# A nanobody on the helical face of a plant TIP20 domain protein

Target, a TATA-binding protein interacting (TIP20) domain-containing protein from Mesangiospermae: MGEQETSEDVGSHYDLSFLSNLLTDITCSKLLPVVINASKDRVPNIKFNVAKVLQSLIPIVDQSVVEKKIRPCLVELSEDPDVDVRFFASQALESSNQVMMS

Starting nanobody: QLQLVESGGGLVQPGGSLRLSCEASGFTFSKTLDYWYRQAPGKQRELVAFIAIRGIPTYADSVKGRFTISRDNAKNTVYLQMNSLRPEDTAIYYCAKFVIYDPYSRFYWGKGTPVTVSS

Here is the predicted structure of the unmutated complex.
Amino acid sequence: MGEQETSEDVGSHYDLSFLSNLLTDITCSKLLPVVINASKDRVPNIKFNVAKVLQSLIPIVDQSVVEKKIRPCLVELSEDPDVDVRFFASQALESSNQVMMS
Amino acid sequence: QLQLVESGGGLVQPGGSLRLSCEASGFTFSKTLDYWYRQAPGKQRELVAFIAIRGIPTYADSVKGRFTISRDNAKNTVYLQMNSLRPEDTAIYYCAKFVIYDPYSRFYWGKGTPVTVSS
């Protein structure tokens, strides 16, 4: 229920819109590539935490980033040799669909 | 368009077995992850098992060793073999399918099939 913040397109939020866009840009350009690269690590605990971080980023980033960057990574982690990585990655993948559908 | 229909549920005694089927109708897809979820009365829906694109099965700890997921792509059907059933397995069981068709992907859900384990 965040549509109240966008109702008037006025800068009355005193740069909240700018800060939100800046944080999203930093997340996509700086954080996300590091997290995705860590998904290739052989250590299961690292890959498990990558899935957790990716899930937390879904409501923050654009749908195109979710579709093009996050979901493919989670699909790969759903194939991981480690059972805990597979299980959580699959749950994270399902949650990405619910956020976009609601 | 894509429909998922579960079958094979019913009433069974503790220690018994059931085989659930999830038949997909509509378009056939080659890149899917297939799931079984369940929801008991008053509880949140939980993931029971899934089978990934490459066919690797994964199970929740509560069913490991008792349940087996399998997939027959020729019949567009996913199965859940449930052995050594316990009263706590009582739930509505749902199949789900995550379909990847570039550039989109989507979850589809069945309507559920009830399973009751009681004497």

The site lay mostly on target helices, where Val75, Phe87 and Leu93 offered nonpolar surface among the polar Arg71, Glu79, Arg86, Ser90 and Glu94. The nanobody met it with its three binding loops (CDR1, CDR2 and CDR3) and several framework residues. Numbering is sequential along each chain.

All structures and outcomes here were predicted computationally, and none was tested by experiment. Each mutant was made from the running best and compared with it.

## CDR2 and CDR3 at opposite sides of the site

Arg54→Lys, in CDR2, was predicted to improve binding. Arginine had formed a salt bridge with target Glu76. Lysine gave this up but kept the packing and backbone hydrogen bond to target Glu79, while binder Trp109 gained contact with target Met101. These contacts did not clearly explain the gain. The mutant became the running best.

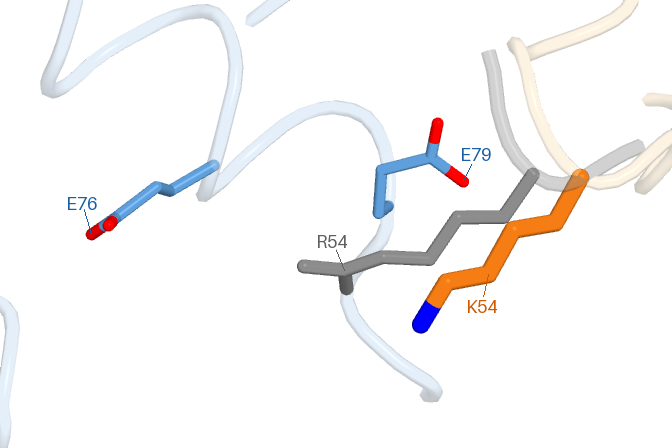
Arg54→Lys beside target Glu76 and Glu79, with the old side chain gray, the new one orange and target residues blue. Dashes in these pictures mark polar contacts in a single prediction; a bond that most other predictions lack is treated as absent in the text.

With Phe107→Met, in CDR3, predicted affinity decreased sharply. The phenyl ring had rested against target Leu93, Glu94 and Asn97, and the mutant could not be placed reliably on the target. A flexible chain probably could not replace that broad, flat surface.

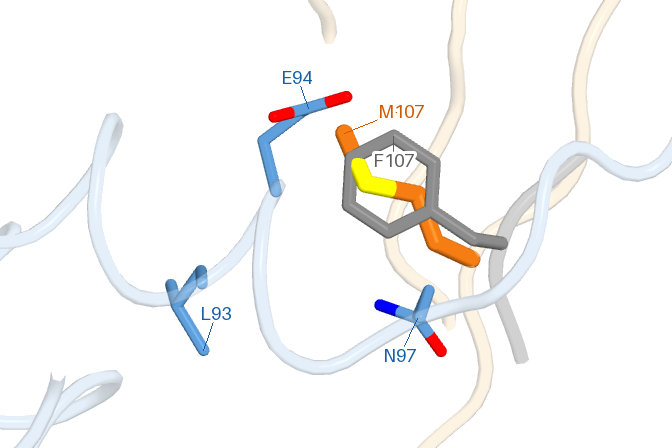
Phe107→Met with target Leu93, Glu94 and Asn97.

Lys54→His was computed to be strongly unfavorable. Lysine had lain against target Glu79 and bonded to it through the backbone, whereas histidine yielded no dependable complex. A short, largely uncharged ring may suit this acidic neighbor poorly.

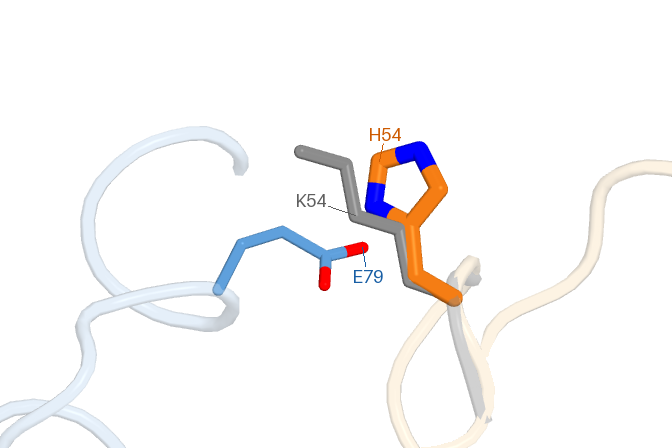
Lys54→His, overlaid on the earlier design's pose, near target Glu79.

## Around target Glu79, Arg86 and Ser90

Thr58→Asp, in CDR2, was expected to reduce affinity greatly. Threonine had hydrogen-bonded to target Arg86 and packed against target Phe87. Although aspartate might seem a natural partner for arginine, the binding mode became uncertain, suggesting that charge could not replace threonine's compact pairing of hydroxyl and methyl groups.

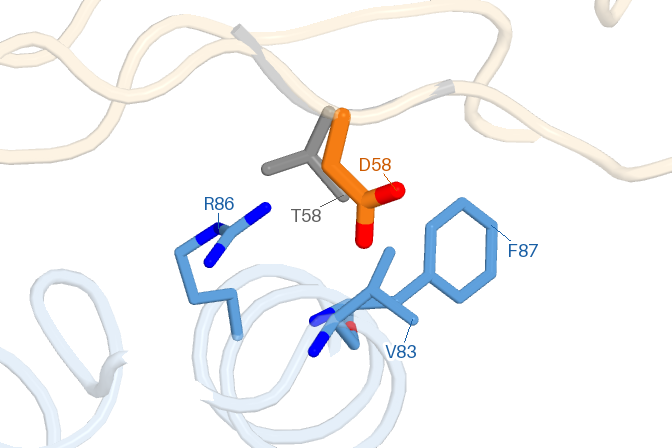
Thr58→Asp, overlaid on the earlier pose, with target Val83, Arg86 and Phe87.

Predicted affinity also decreased with Ala52→Gly, in CDR2. Alanine had only grazed target Ser78 and Glu79, and glycine kept just a faint contact with the latter. Binder Lys54 lost its backbone hydrogen bond to target Glu79, so the methyl group may have helped hold the loop in shape.

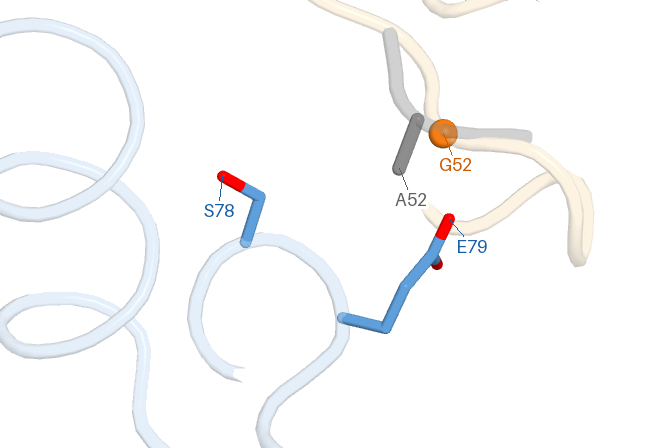
Ala52→Gly beside target Ser78 and Glu79.

In CDR1, Tyr35→Arg was predicted to impair binding severely. Tyrosine had formed a hydrogen bond with target Ser90, and no convincing complex emerged with arginine. Arginine can donate hydrogen bonds too, but probably could not mimic a neutral hydroxyl positioned by a rigid ring.

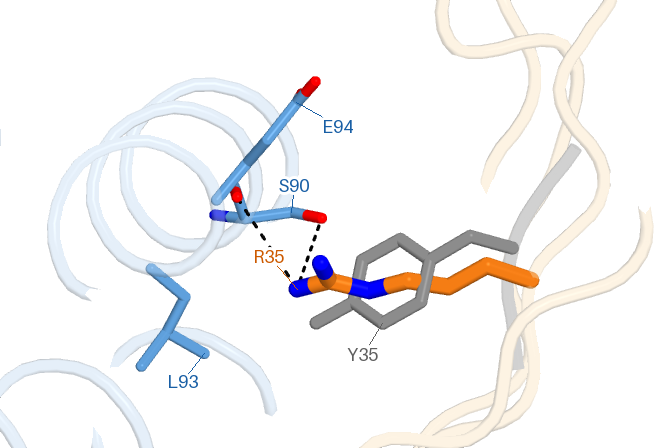
Tyr35→Arg with target Ser90, Leu93 and Glu94.

Phe50→Asn, in CDR2, was computed to be highly unfavorable. The ring had spanned target Arg86, Phe87 and Ser90 at the center of the site. The mutant had no well-defined placement, plausibly because a small polar amide could not cover that surface.

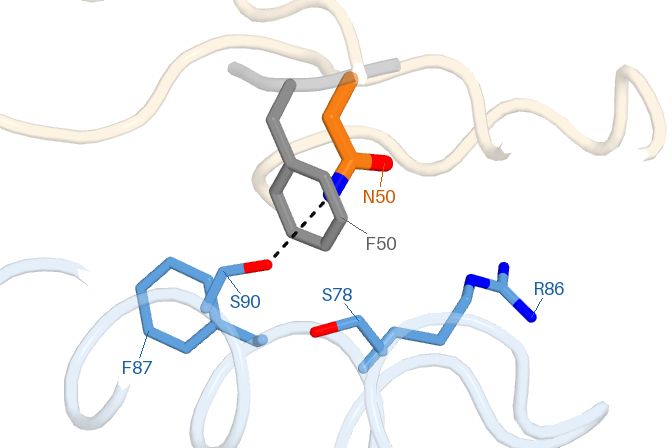
Phe50→Asn with target Ser78, Arg86, Phe87 and Ser90.

Ile56→Gly, also in CDR2, brought a large decrease in predicted affinity. Isoleucine had leaned on target Arg86, a charged residue whose long side chain also offers packing surface. Glycine left the binding mode unresolved, perhaps by both removing that packing and loosening the loop.

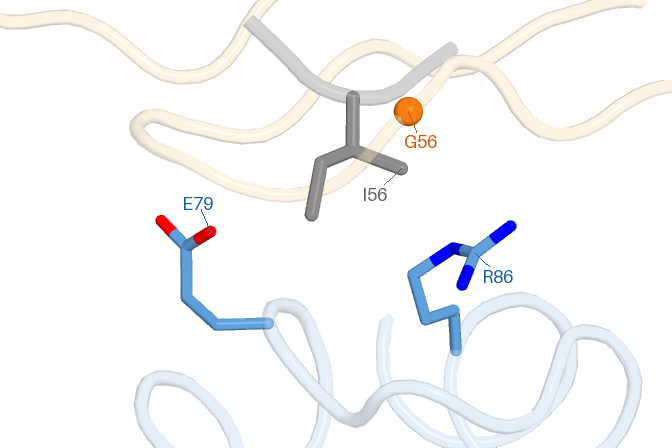
Ile56→Gly, overlaid on the earlier pose, near target Glu79 and Arg86.

Lys54→Thr was expected to reduce affinity. Threonine preserved the packing and backbone bond to target Glu79 and even added a hydrogen bond to it, although binder Trp109 lost contact with target Met101. Taken with arginine and histidine, this suggested a preference for lysine's slender, positively charged chain.

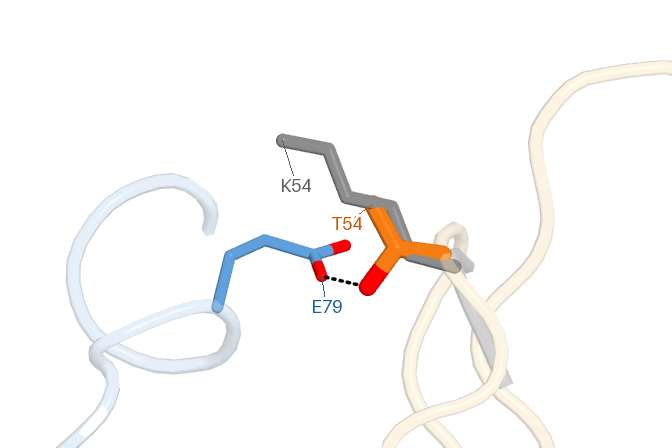
Lys54→Thr beside target Glu79.

## CDR3 beside target Glu67 and Arg71

With Tyr104→Gly, predicted affinity increased. Tyrosine had made no persistent contact with the target, glycine merely brushed target Glu67, and binder Trp109 lost its packing against target Met101. Direct contacts thus did not account for the gain, though glycine may have let CDR3 settle more comfortably. The substitution was carried forward alongside Lys54.

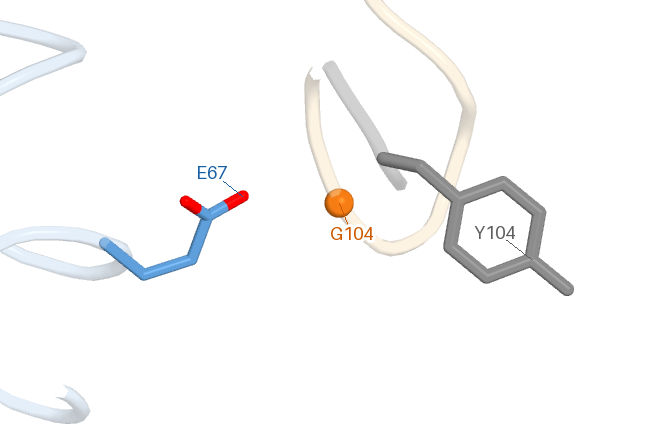
Tyr104→Gly near target Glu67.

Ser105→Asn was predicted to impair binding greatly. Serine had hydrogen-bonded to target Glu67 and Arg71, whereas asparagine packed against Arg71 and kept only the backbone bond to it. Binder Tyr35 also lost its bond to target Ser90, and binder Leu47 its contact with target Gln91. New backbone bonds, from binder Pro57 to target Arg86 and binder Phe107 to target Asn97, did not compensate. The longer side chain may have shifted the whole interface.

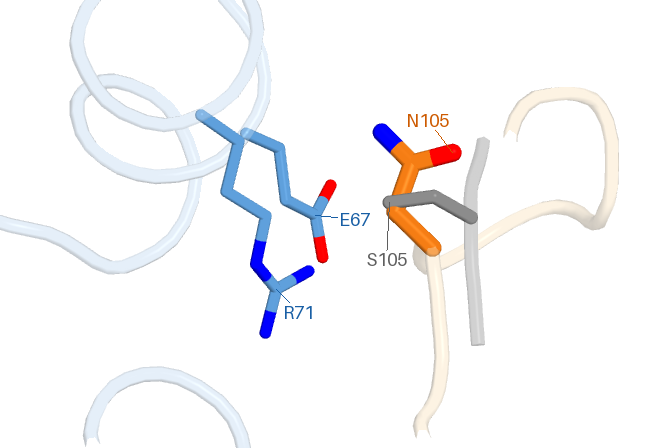
Ser105→Asn with target Glu67 and Arg71.

## CDR2 across the middle of the site

Phe50→Thr was computed to be very unfavorable. In the running best, the ring lay against target Arg86 and Ser90, but threonine gave no trustworthy complex. Like asparagine, it was probably too small to fill the space.

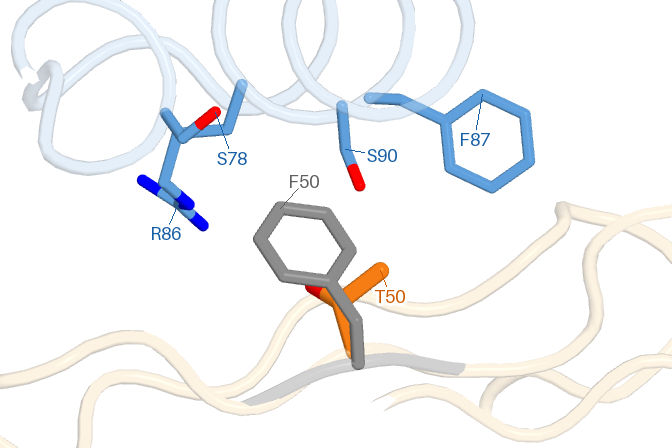
Phe50→Thr, overlaid on the earlier pose, with target Ser78, Arg86, Phe87 and Ser90.

For Ala52→His, predicted affinity fell steeply. Alanine by now sat against target Glu79, and the histidine mutant could not be positioned with confidence. Together with the glycine result, this implied a space suited to a methyl group but too tight for a ring.

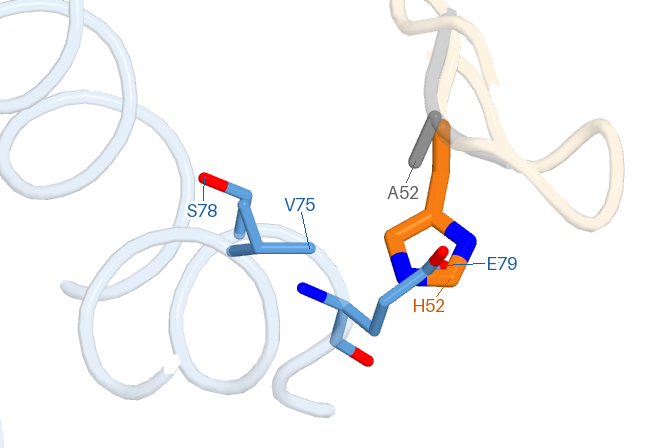
Ala52→His, overlaid on the earlier pose, with target Val75, Ser78 and Glu79.

Thr58→Tyr was expected to reduce affinity markedly. Threonine's bond to target Arg86 and packing against target Phe87 gave way to an uncertain binding mode. Tyrosine retains a hydroxyl, but on a bulky ring that probably carried it too far out.

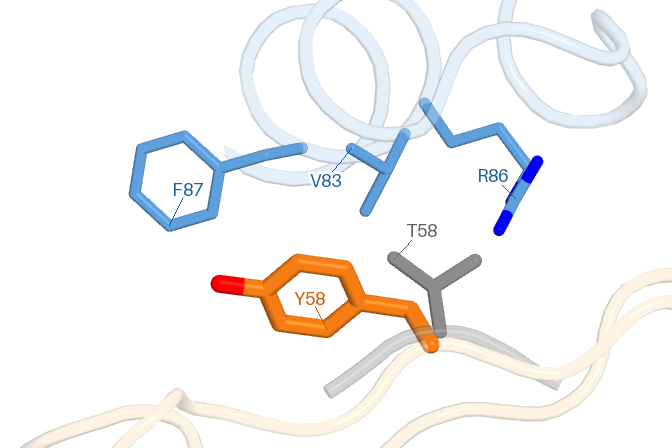
Thr58→Tyr with target Val83, Arg86 and Phe87.

Phe50→Met was predicted to impair binding substantially. Methionine still touched target Ser90 but no longer target Arg86, which instead gained a backbone bond from binder Pro57 and packing from binder Thr58. Binder Tyr35 lost its bond to target Ser90, and binder Leu47 parted from target Gln91. Hydrophobicity without the ring's shape appeared insufficient.

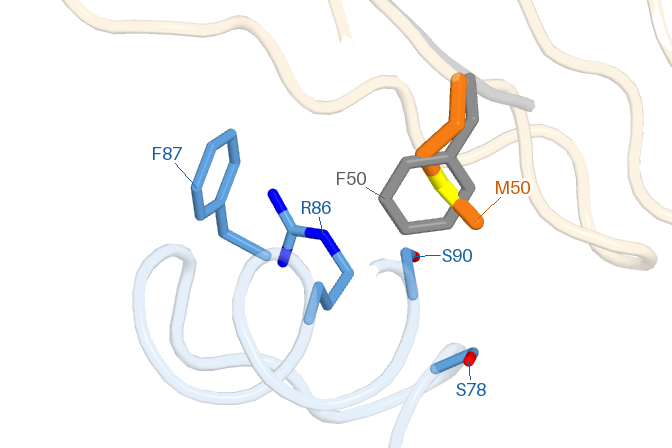
Phe50→Met with target Ser78, Arg86, Phe87 and Ser90.

Thr58→Phe was computed to be strongly unfavorable. Phenylalanine lacked the hydroxyl for bonding to target Arg86, and despite the prospect of stacking on target Phe87, no reliable complex resulted. As with tyrosine, crowding was a likely cause.

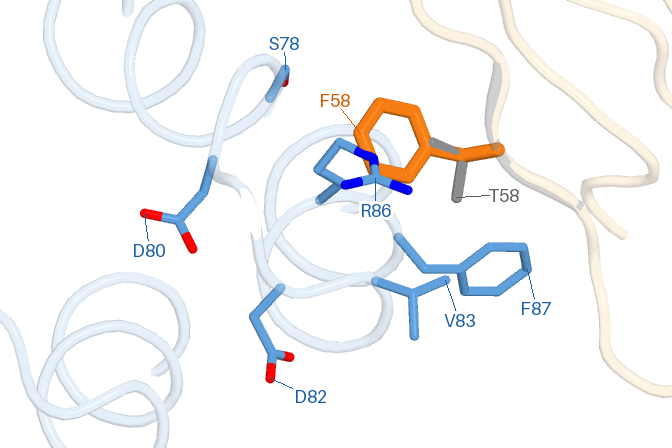
Thr58→Phe, overlaid on the earlier pose, with target residues including Val83, Arg86 and Phe87.

## CDR3 against target Leu93, Glu94 and Asn97

Phe107→Trp was expected to enhance affinity. Tryptophan kept the packing against target Leu93, Glu94 and Asn97 and added a hydrogen bond to the backbone of Leu93. Binder Tyr35 also gained packing against target Ser90. The indole probably suited this patch because it combines an aromatic face with an NH donor that phenylalanine lacks. The substitution was kept.

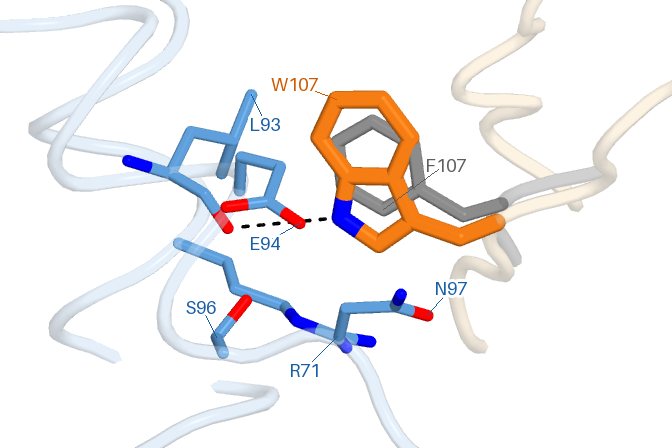
Phe107→Trp with target Arg71, Leu93, Glu94, Ser96 and Asn97.

## The whole interface

The best design overall carried Arg54→Lys + Tyr104→Gly + Phe107→Trp. It was computed to be far more favorable than the start, with a confidently modelled interface.

Its sequence: QLQLVESGGGLVQPGGSLRLSCEASGFTFSKTLDYWYRQAPGKQRELVAFIAIKGIPTYADSVKGRFTISRDNAKNTVYLQMNSLRPEDTAIYYCAKFVIYDPGSRWYWGKGTPVTVSS

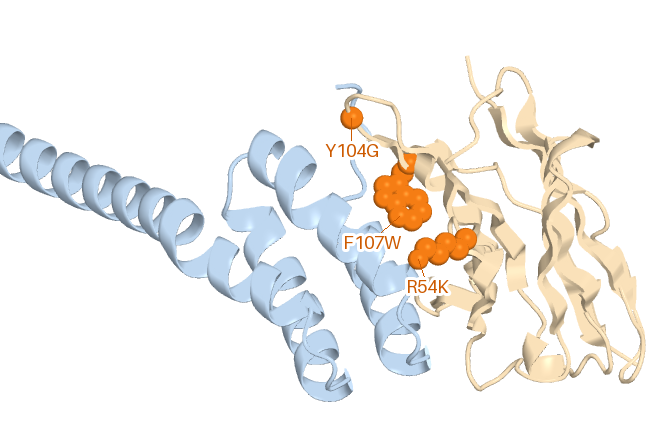
The final complex, with the target pale blue, the binder pale orange and side chains that differ from the start as orange spheres.

The predictions favored a binder with aromatic side chains along the target's helices: Tyr35 bonding to target Ser90, Phe50 covering target Arg86 and Ser90, and Trp107 both packing against and bonding to target Leu93. Compact residues were preferred nearby, with Ala52 against target Glu79, Thr58 at target Arg86 and Phe87, and Ser105 bridging target Glu67 and Arg71. The binder also fared best with nonpolar Ile56 against target Arg86, lysine at 54 beside target Glu79, and glycine rather than tyrosine at 104. Its framework added a salt bridge from Arg45 to target Glu94 and packing from Leu47 to target Phe87, though neither position was varied.

The predictions argued against removing the rings at binder positions 35, 50 and 107, enlarging 52, 58 or 105, placing glycine at 52 or 56, or putting histidine or threonine at 54. Fit appeared to matter more than simple pairing rules, since neither a complementary charge at 58 nor an extra hydrogen bond at 54 increased predicted affinity.